# Designing a minibinder against a DEAD/DEAH box helicase

The target was a DEAD/DEAH box helicase from Bacilli, possibly just one domain of it.

Target sequence: MQLERELEQFLGFSNFRVGQREVVAHVLDGNDCFAMLPTGTGKTVCYQLSGYLLEGVVLIVSPLLSLMQDQVERMRANGEKRVIALNSFLSLEEKQCALADLSRYKFIFISPEMLGNRKIRMAIQRLTIGLFVVDEAHCISQWGHDFRPDYLELGAVREELGSPTTLVLTATATKKSTSRH

Starting binder sequence: MKKSDVKSIDGEAPIFANPKNGKKLFKVIEKFEKEYQKIKEEDNDPDKIIKAWEKAVEEVNKE

Here is the predicted structure of the unmutated complex.
Amino acid sequence: MQLERELEQFLGFSNFRVGQREVVAHVLDGNDCFAMLPTGTGKTVCYQLSGYLLEGVVLIVSPLLSLMQDQVERMRANGEKRVIALNSFLSLEEKQCALADLSRYKFIFISPEMLGNRKIRMAIQRLTIGLFVVDEAHCISQWGHDFRPDYLELGAVREELGSPTTLVLTATATKKSTSRH
Amino acid sequence: MKKSDVKSIDGEAPIFANPKNGKKLFKVIEKFEKEYQKIKEEDNDPDKIIKAWEKAVEEVNKE
Repeated sequence: MQLERELEQFLGFSNFRVGQREVVAHVLDGNDCFAMLPTGTGKTVCYQLSGYLLEGVVLIVSPLLSLMQDQVERMRANGEKRVIALNSFLSLEEKQCALADLSRYKFIFISPEMLGNRKIRMAIQRLTIGLFVVDEAHCISQWGHDFRPDYLELGAVREELGSPTTLVLTATATKKSTSRH
Repeated sequence: MKKSDVKSIDGEAPIFANPKNGKKLFKVIEKFEKEYQKIKEEDNDPDKIIKAWEKAVEEVNKE
């Protein structure tokens, strides 16, 4: 009940969609969570609401640059200006400007490639990370070798960041609830 | 990591929660993905997904 009030207050939705409430509740209890949610169920609610209810920055690792940009634009359009994407689309000047004041952001999206950059990791390490998110994990496993960070490397990065509560999100592979017969 | 942390997956999102255990979490996910990739799309049965997760947890815990 109380989470539904927070959902409406921060994100404007009256009700959770399937799986969202359970994920948020586990994250708020300090549990690391791996969640497979149906495509289109609004997985972003899981880390957005959790982020607003936790202290610190939400760091979201996302392998798909176009989706990352879409998310930042949607969040800004909805009134959240404390959001940035750290990826190869940033010019050197934009990156330097962002890194100079990362503490201003509540949500930081970062590509796996950019997360491999030591200078960027050092800047992030100075932040209080309230939630570490690995989004689109199914894309990591399906998209081959070019965009596939090693899970052990992600584990090591998490430890460098102080072992924050961690949420791994992926889409389910199928919608077989309807009979095939 | 405990099998009892598995939530309902009645044709909807399976949710796996784990107490803070960063190295074990990613190791479990890595092993789970190997088992999950063996499940054919047409056989994406929630019970098979739960068993794949349970197998991964057992392998990581080594008892």

All structures and binding effects here are model predictions, and experiments might show something different.

1. The first mutant, P19F+F26D, was predicted to bind worse than the starting design. In the binder's first helix, F26 had rested against target V134, Y151, L154, G155, T166 and V168, whereas aspartate held no steady contact. The new loop residue F19 packed on target D32 and hydrogen-bonded to it through the backbone, where proline had only grazed target N31. The pose also shifted. Putting a charge against a largely hydrophobic patch was the likely cost, although the two mutations were not separated.

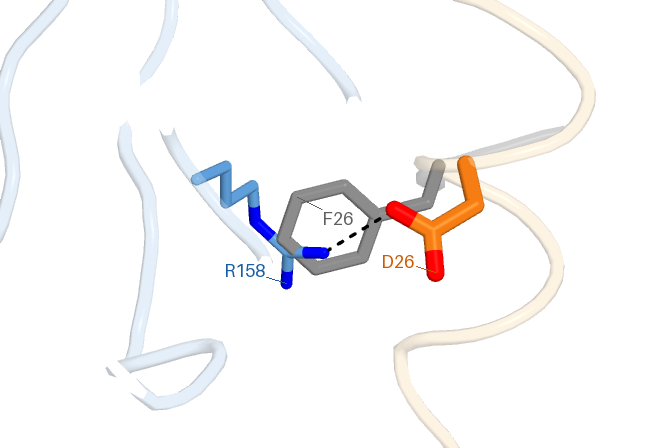
F26D near target R158, with the old binder laid onto the new pose; in the close-ups, the old side chain is gray, the new one orange and target residues blue. The close-ups each come from a single predicted structure, whose polar contacts are dashed; the discussion ignores those that don't recur across predictions.

2. With I15G+F26N, computed binding went down sharply, and the complex could not be modelled with confidence. Binder I15, in the second strand, had packed on target G19, E22 and V23. Glycine removed that side chain and tends to loosen strands, while asparagine was a small, polar substitute for F26. Losing both hydrophobic anchors probably explained the drop, but their shares were unknown. The starting design remained the current lead.

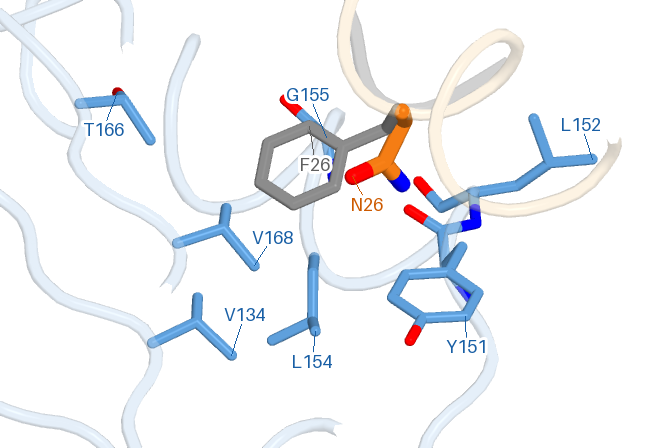
F26N, with the mutant laid onto the earlier design's pose, beside target V134, Y151, L154 and V168.

3. A13L left computed binding about the same. On the binder's second strand, alanine had touched target L37, and leucine extended this to M36, P38 and T172. Its binder neighbor P14, however, stopped packing on target M36. The added contacts brought no net benefit, and alanine stayed.

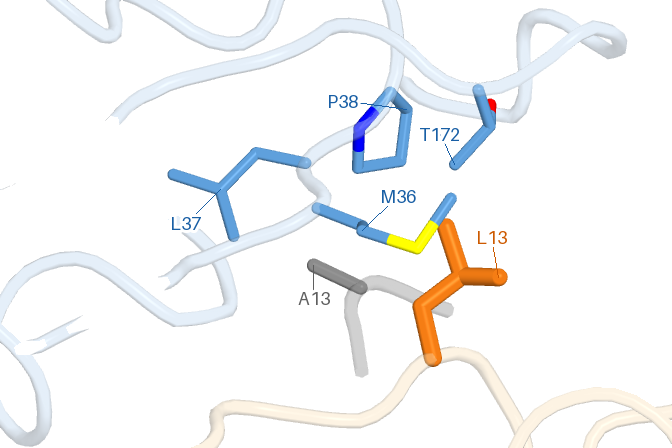
A13L beside target M36, L37, P38 and T172.

4. N18L+E33L outperformed the starting design in silico and became the current lead. In the loop after the binder's second strand, L18 kept asparagine's backbone hydrogen bond with target D32 and added packing on D32, C33, F34 and V168. In the first helix, E33 had hydrogen-bonded to target Y151, while L33 lay against H138 and S141. The pose shifted, bringing binder F26 and E30 onto target I140. More nonpolar contact may have helped, but neither mutation could be credited alone.

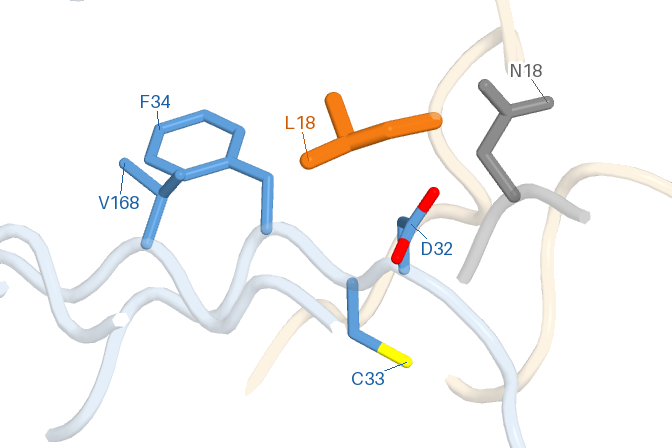
N18L beside target D32, C33, F34 and V168.

5. L25R was computed to be unfavorable. In the current lead, this leucine of the binder's first helix packed on target R158. Arginine kept that contact and formed a salt bridge with target D32, but it also placed its positive charge close to that of R158. Repulsion plausibly outweighed the new bridge, so leucine was retained.

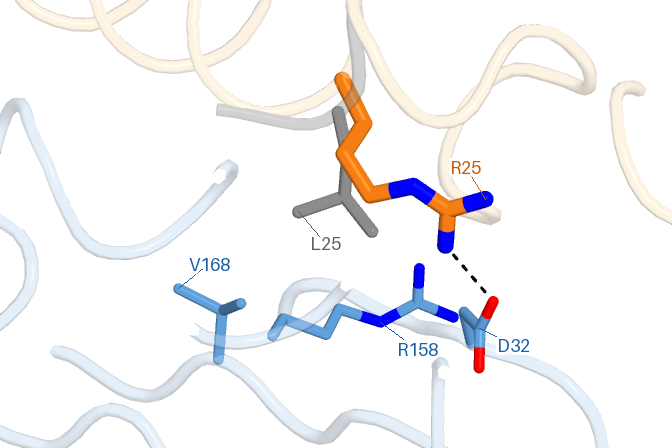
L25R beside target D32, R158 and V168.

6. I29W underperformed the current lead in silico. One helical turn further along the binder, isoleucine sat on target F34 and V168. Tryptophan kept these, reached A137 and T170, and hydrogen-bonded to the A137 backbone. Meanwhile, binder L18 lost its packing on target D32 and C33, and binder E30 left target I140. The large ring may have disturbed the surrounding fit, and it was not kept.

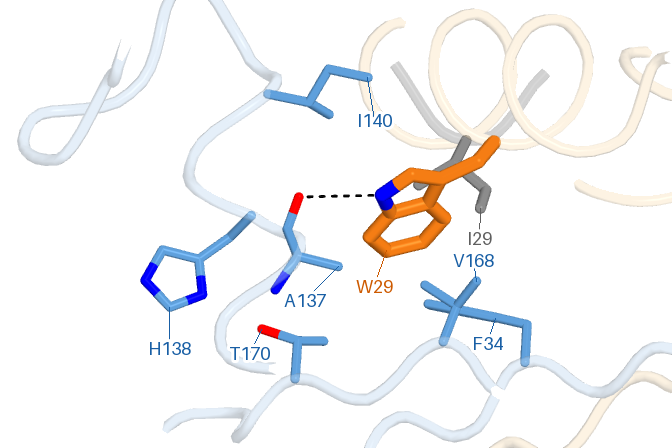
I29W beside target F34, A137, V168 and T170.

7. Computed binding also went down with Y36N. The tyrosine, late in the binder's first helix, had packed on target M36, while asparagine only brushed M36 and A173. Binder L18 also lost its packing on target D32, C33 and F34. Aromatic rings pair well with methionine, and a short amide probably could not replace that surface. Y36 stayed.

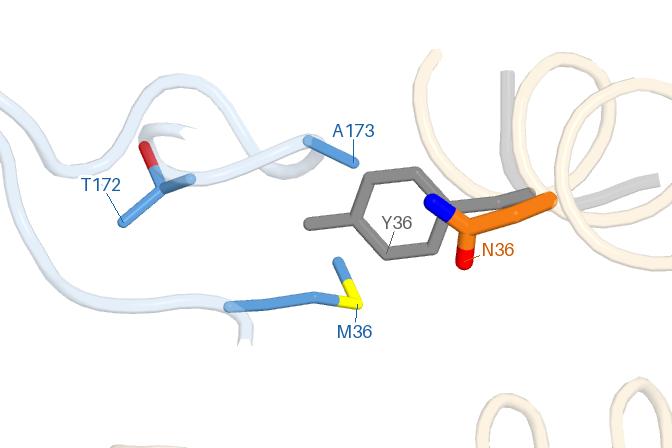
Y36N beside target M36, T172 and A173.

8. P14F was predicted to bind better and joined the current lead. This position on the binder's second strand kept its backbone hydrogen bond with target M36 but no longer packed on that residue. Instead, binder F16 picked up M36, and binder I9 reached target V18, while binder K7 left target H26. The new ring's own contacts did not explain the gain. Proline is poorly suited to strands, so replacing it may have let this one settle better against the target.

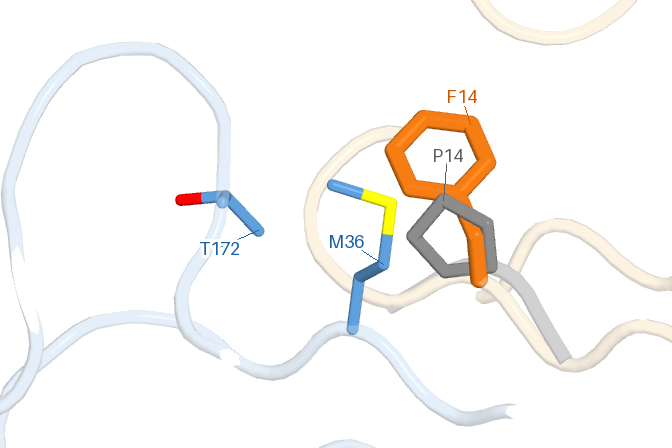
P14F beside target M36 and T172.

9. K23R was computed to be neutral. In the loop before the binder's first helix, a backbone hydrogen bond to target E159 gave way to a salt bridge with the same residue. Such bridges often add little when they must compete with water, which may have applied here. The current lead kept lysine.

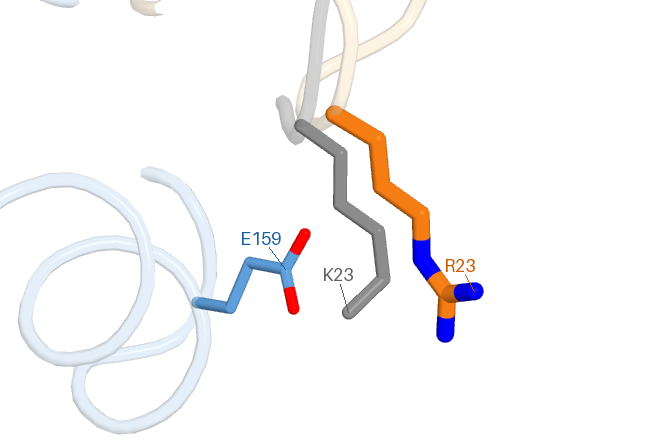
K23R beside target E159.

10. L33Q performed about as well as the current lead in silico. Glutamine packed on target H138 and S141, as leucine had, although binder E30 lost its contacts with target I140 and Q142. This fairly polar spot apparently did not require a hydrophobic partner. Leucine was left in place.

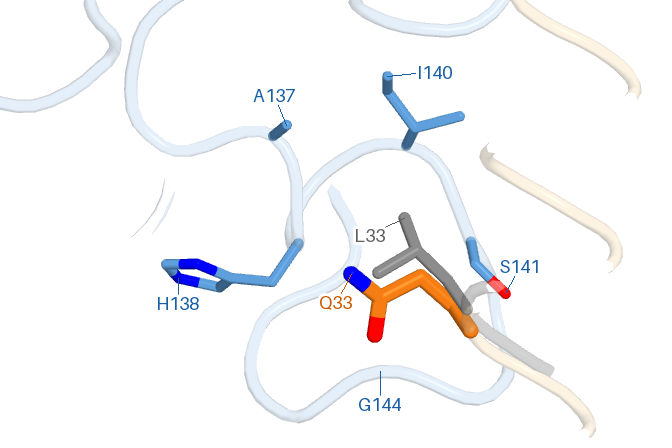
L33Q beside target H138, I140 and S141.

11. For Q37G, computed binding was essentially unchanged. This glutamine in the binder's first helix had only skimmed target S141 and G144, and glycine made no lasting contact. The side chain seemed to contribute little, and the mutation was not carried forward.

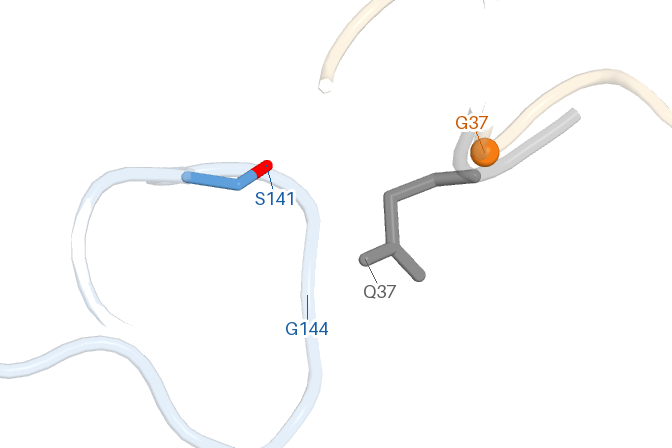
Q37G beside target S141 and G144.

12. L18M was predicted to bind about equally well. Methionine preserved the binder loop's backbone hydrogen bond with target D32 but lacked leucine's steady packing on D32, C33 and F34. New contacts elsewhere, including binder I15 on target G19 and binder A17 on target H26, may have compensated. Leucine was kept, though its packing did not appear essential.

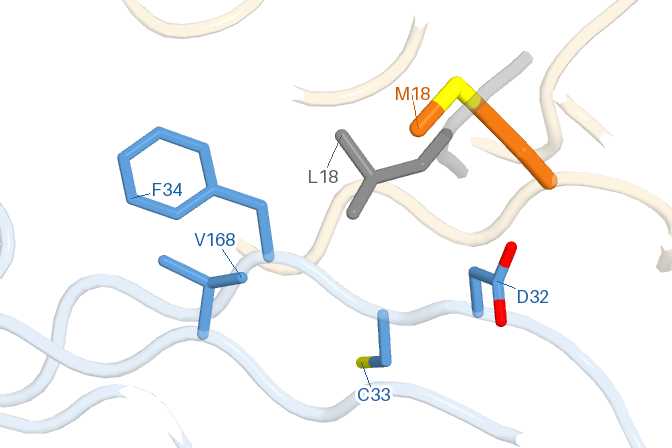
L18M beside target D32, C33, F34 and V168.

13. Computed binding went up with A17K, which became part of the current lead. At the end of the binder's second strand, alanine had scarcely reached target H26 and D32. Lysine packed on H26 and N31, and binder E12 gained a backbone hydrogen bond to target T172. No salt bridge appeared, so the benefit may have come from a longer side chain that could lie along polar residues while its charge stayed in water.

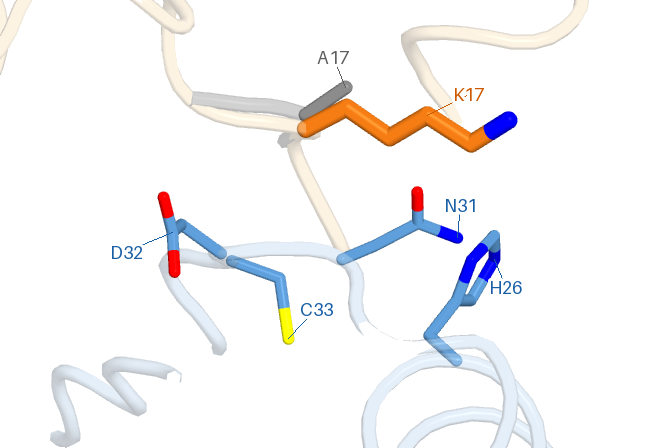
A17K beside target H26, N31, D32 and C33.

14. A13G+L18V was predicted to bind far worse and was discarded. Binder A13 had by now been packing on target V18, whereas glycine only glanced off M36 and P38. Valine at binder position 18 kept its hold on target D32 and added a backbone hydrogen bond to H26, but missed C33 and F34. Methionine had lost that packing without penalty, so this loss alone was an unlikely explanation. A more flexible strand, valine's branching next to the backbone, or both could have been responsible.

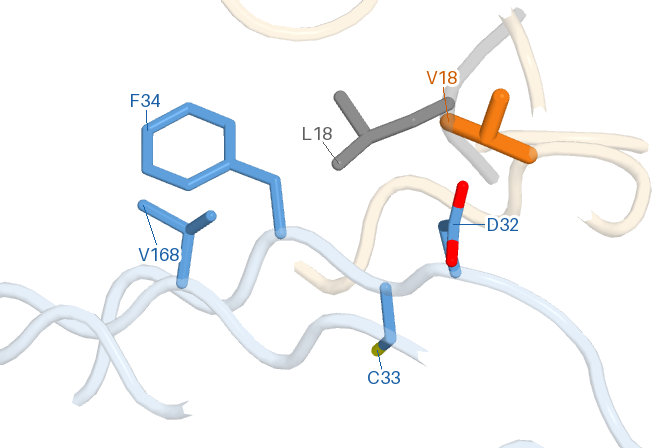
L18V beside target D32, C33, F34 and V168.

15. L33K+E41A was computed to be neutral overall. Binder K33 traded leucine's packing on target H138 and S141 for a salt bridge with E136 and a hydrogen bond to Y151. In the loop after the binder's first helix, A41 lost glutamate's contact with target A173. Gains and losses may have cancelled, or both positions may simply have been tolerant. Neither mutation was adopted.

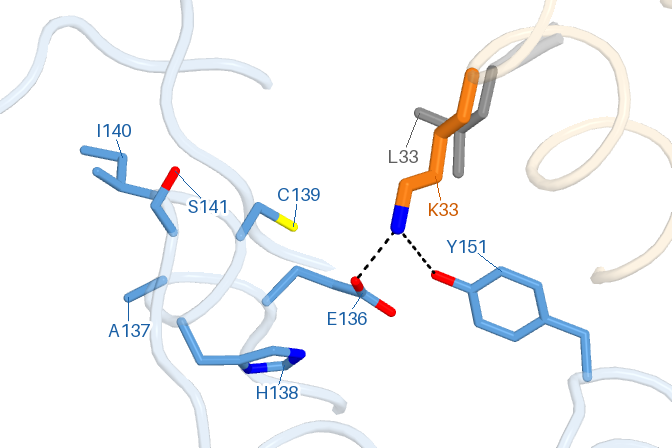
L33K beside target E136, H138, S141 and Y151.

16. D10E made no appreciable difference to computed binding. In the loop between the binder's strands, both acidic residues packed on target V18, so the extra length found no new partner. Binder E12 lost its backbone hydrogen bond to target T172 without evident cost. Aspartate stayed.

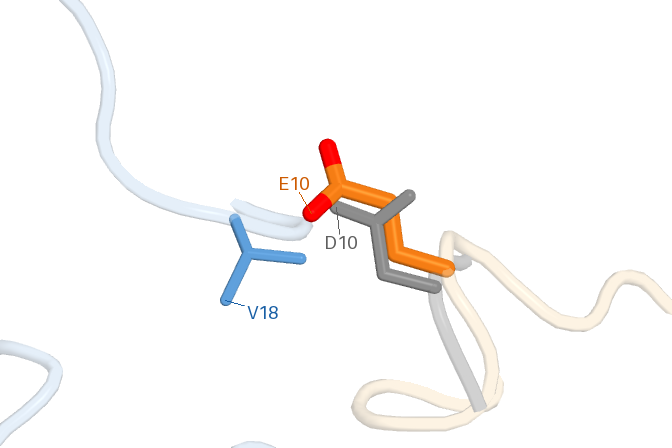
D10E beside target V18.

The best design was the mutant from step 13, carrying P14F+A17K+N18L+E33L. It was predicted to bind far better than the starting design, with a confidently modelled interface.

Final binder sequence: MKKSDVKSIDGEAFIFKLPKNGKKLFKVIEKFLKEYQKIKEEDNDPDKIIKAWEKAVEEVNKE

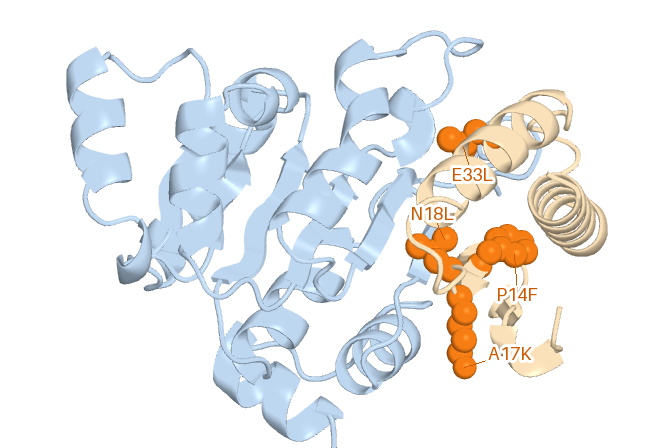
The whole final complex, with the target pale blue, the binder pale orange and side chains that differ from the start as orange spheres.

For this target, the predictions favored a binder strand paired with the target's exposed strand edge, with backbone hydrogen bonds from binder positions 14, 16 and 18 to target M36, F34 and D32. They preferred phenylalanine to proline at 14 and lysine to alanine at 17, and accepted leucine or methionine at 18. Binder I15 added nonpolar contact with target V23.

Beside that strand, they favored a hydrophobic helix face on the binder: uncharged L25 against target R158, F26 on the patch around target V134, I140 and L154, moderately sized I29 on target F34 and V168, and aromatic Y36 on target M36. Binder positions 10, 23, 33 and 37 tolerated the substitutions tried.

The models disfavored arginine at binder position 25, tryptophan at 29 and asparagine at 36. They also argued against small polar residues at 26, glycine at 13 or 15, and valine at 18, although these were only seen in double mutants. Extra contacts or a new salt bridge did not by themselves ensure better predicted binding.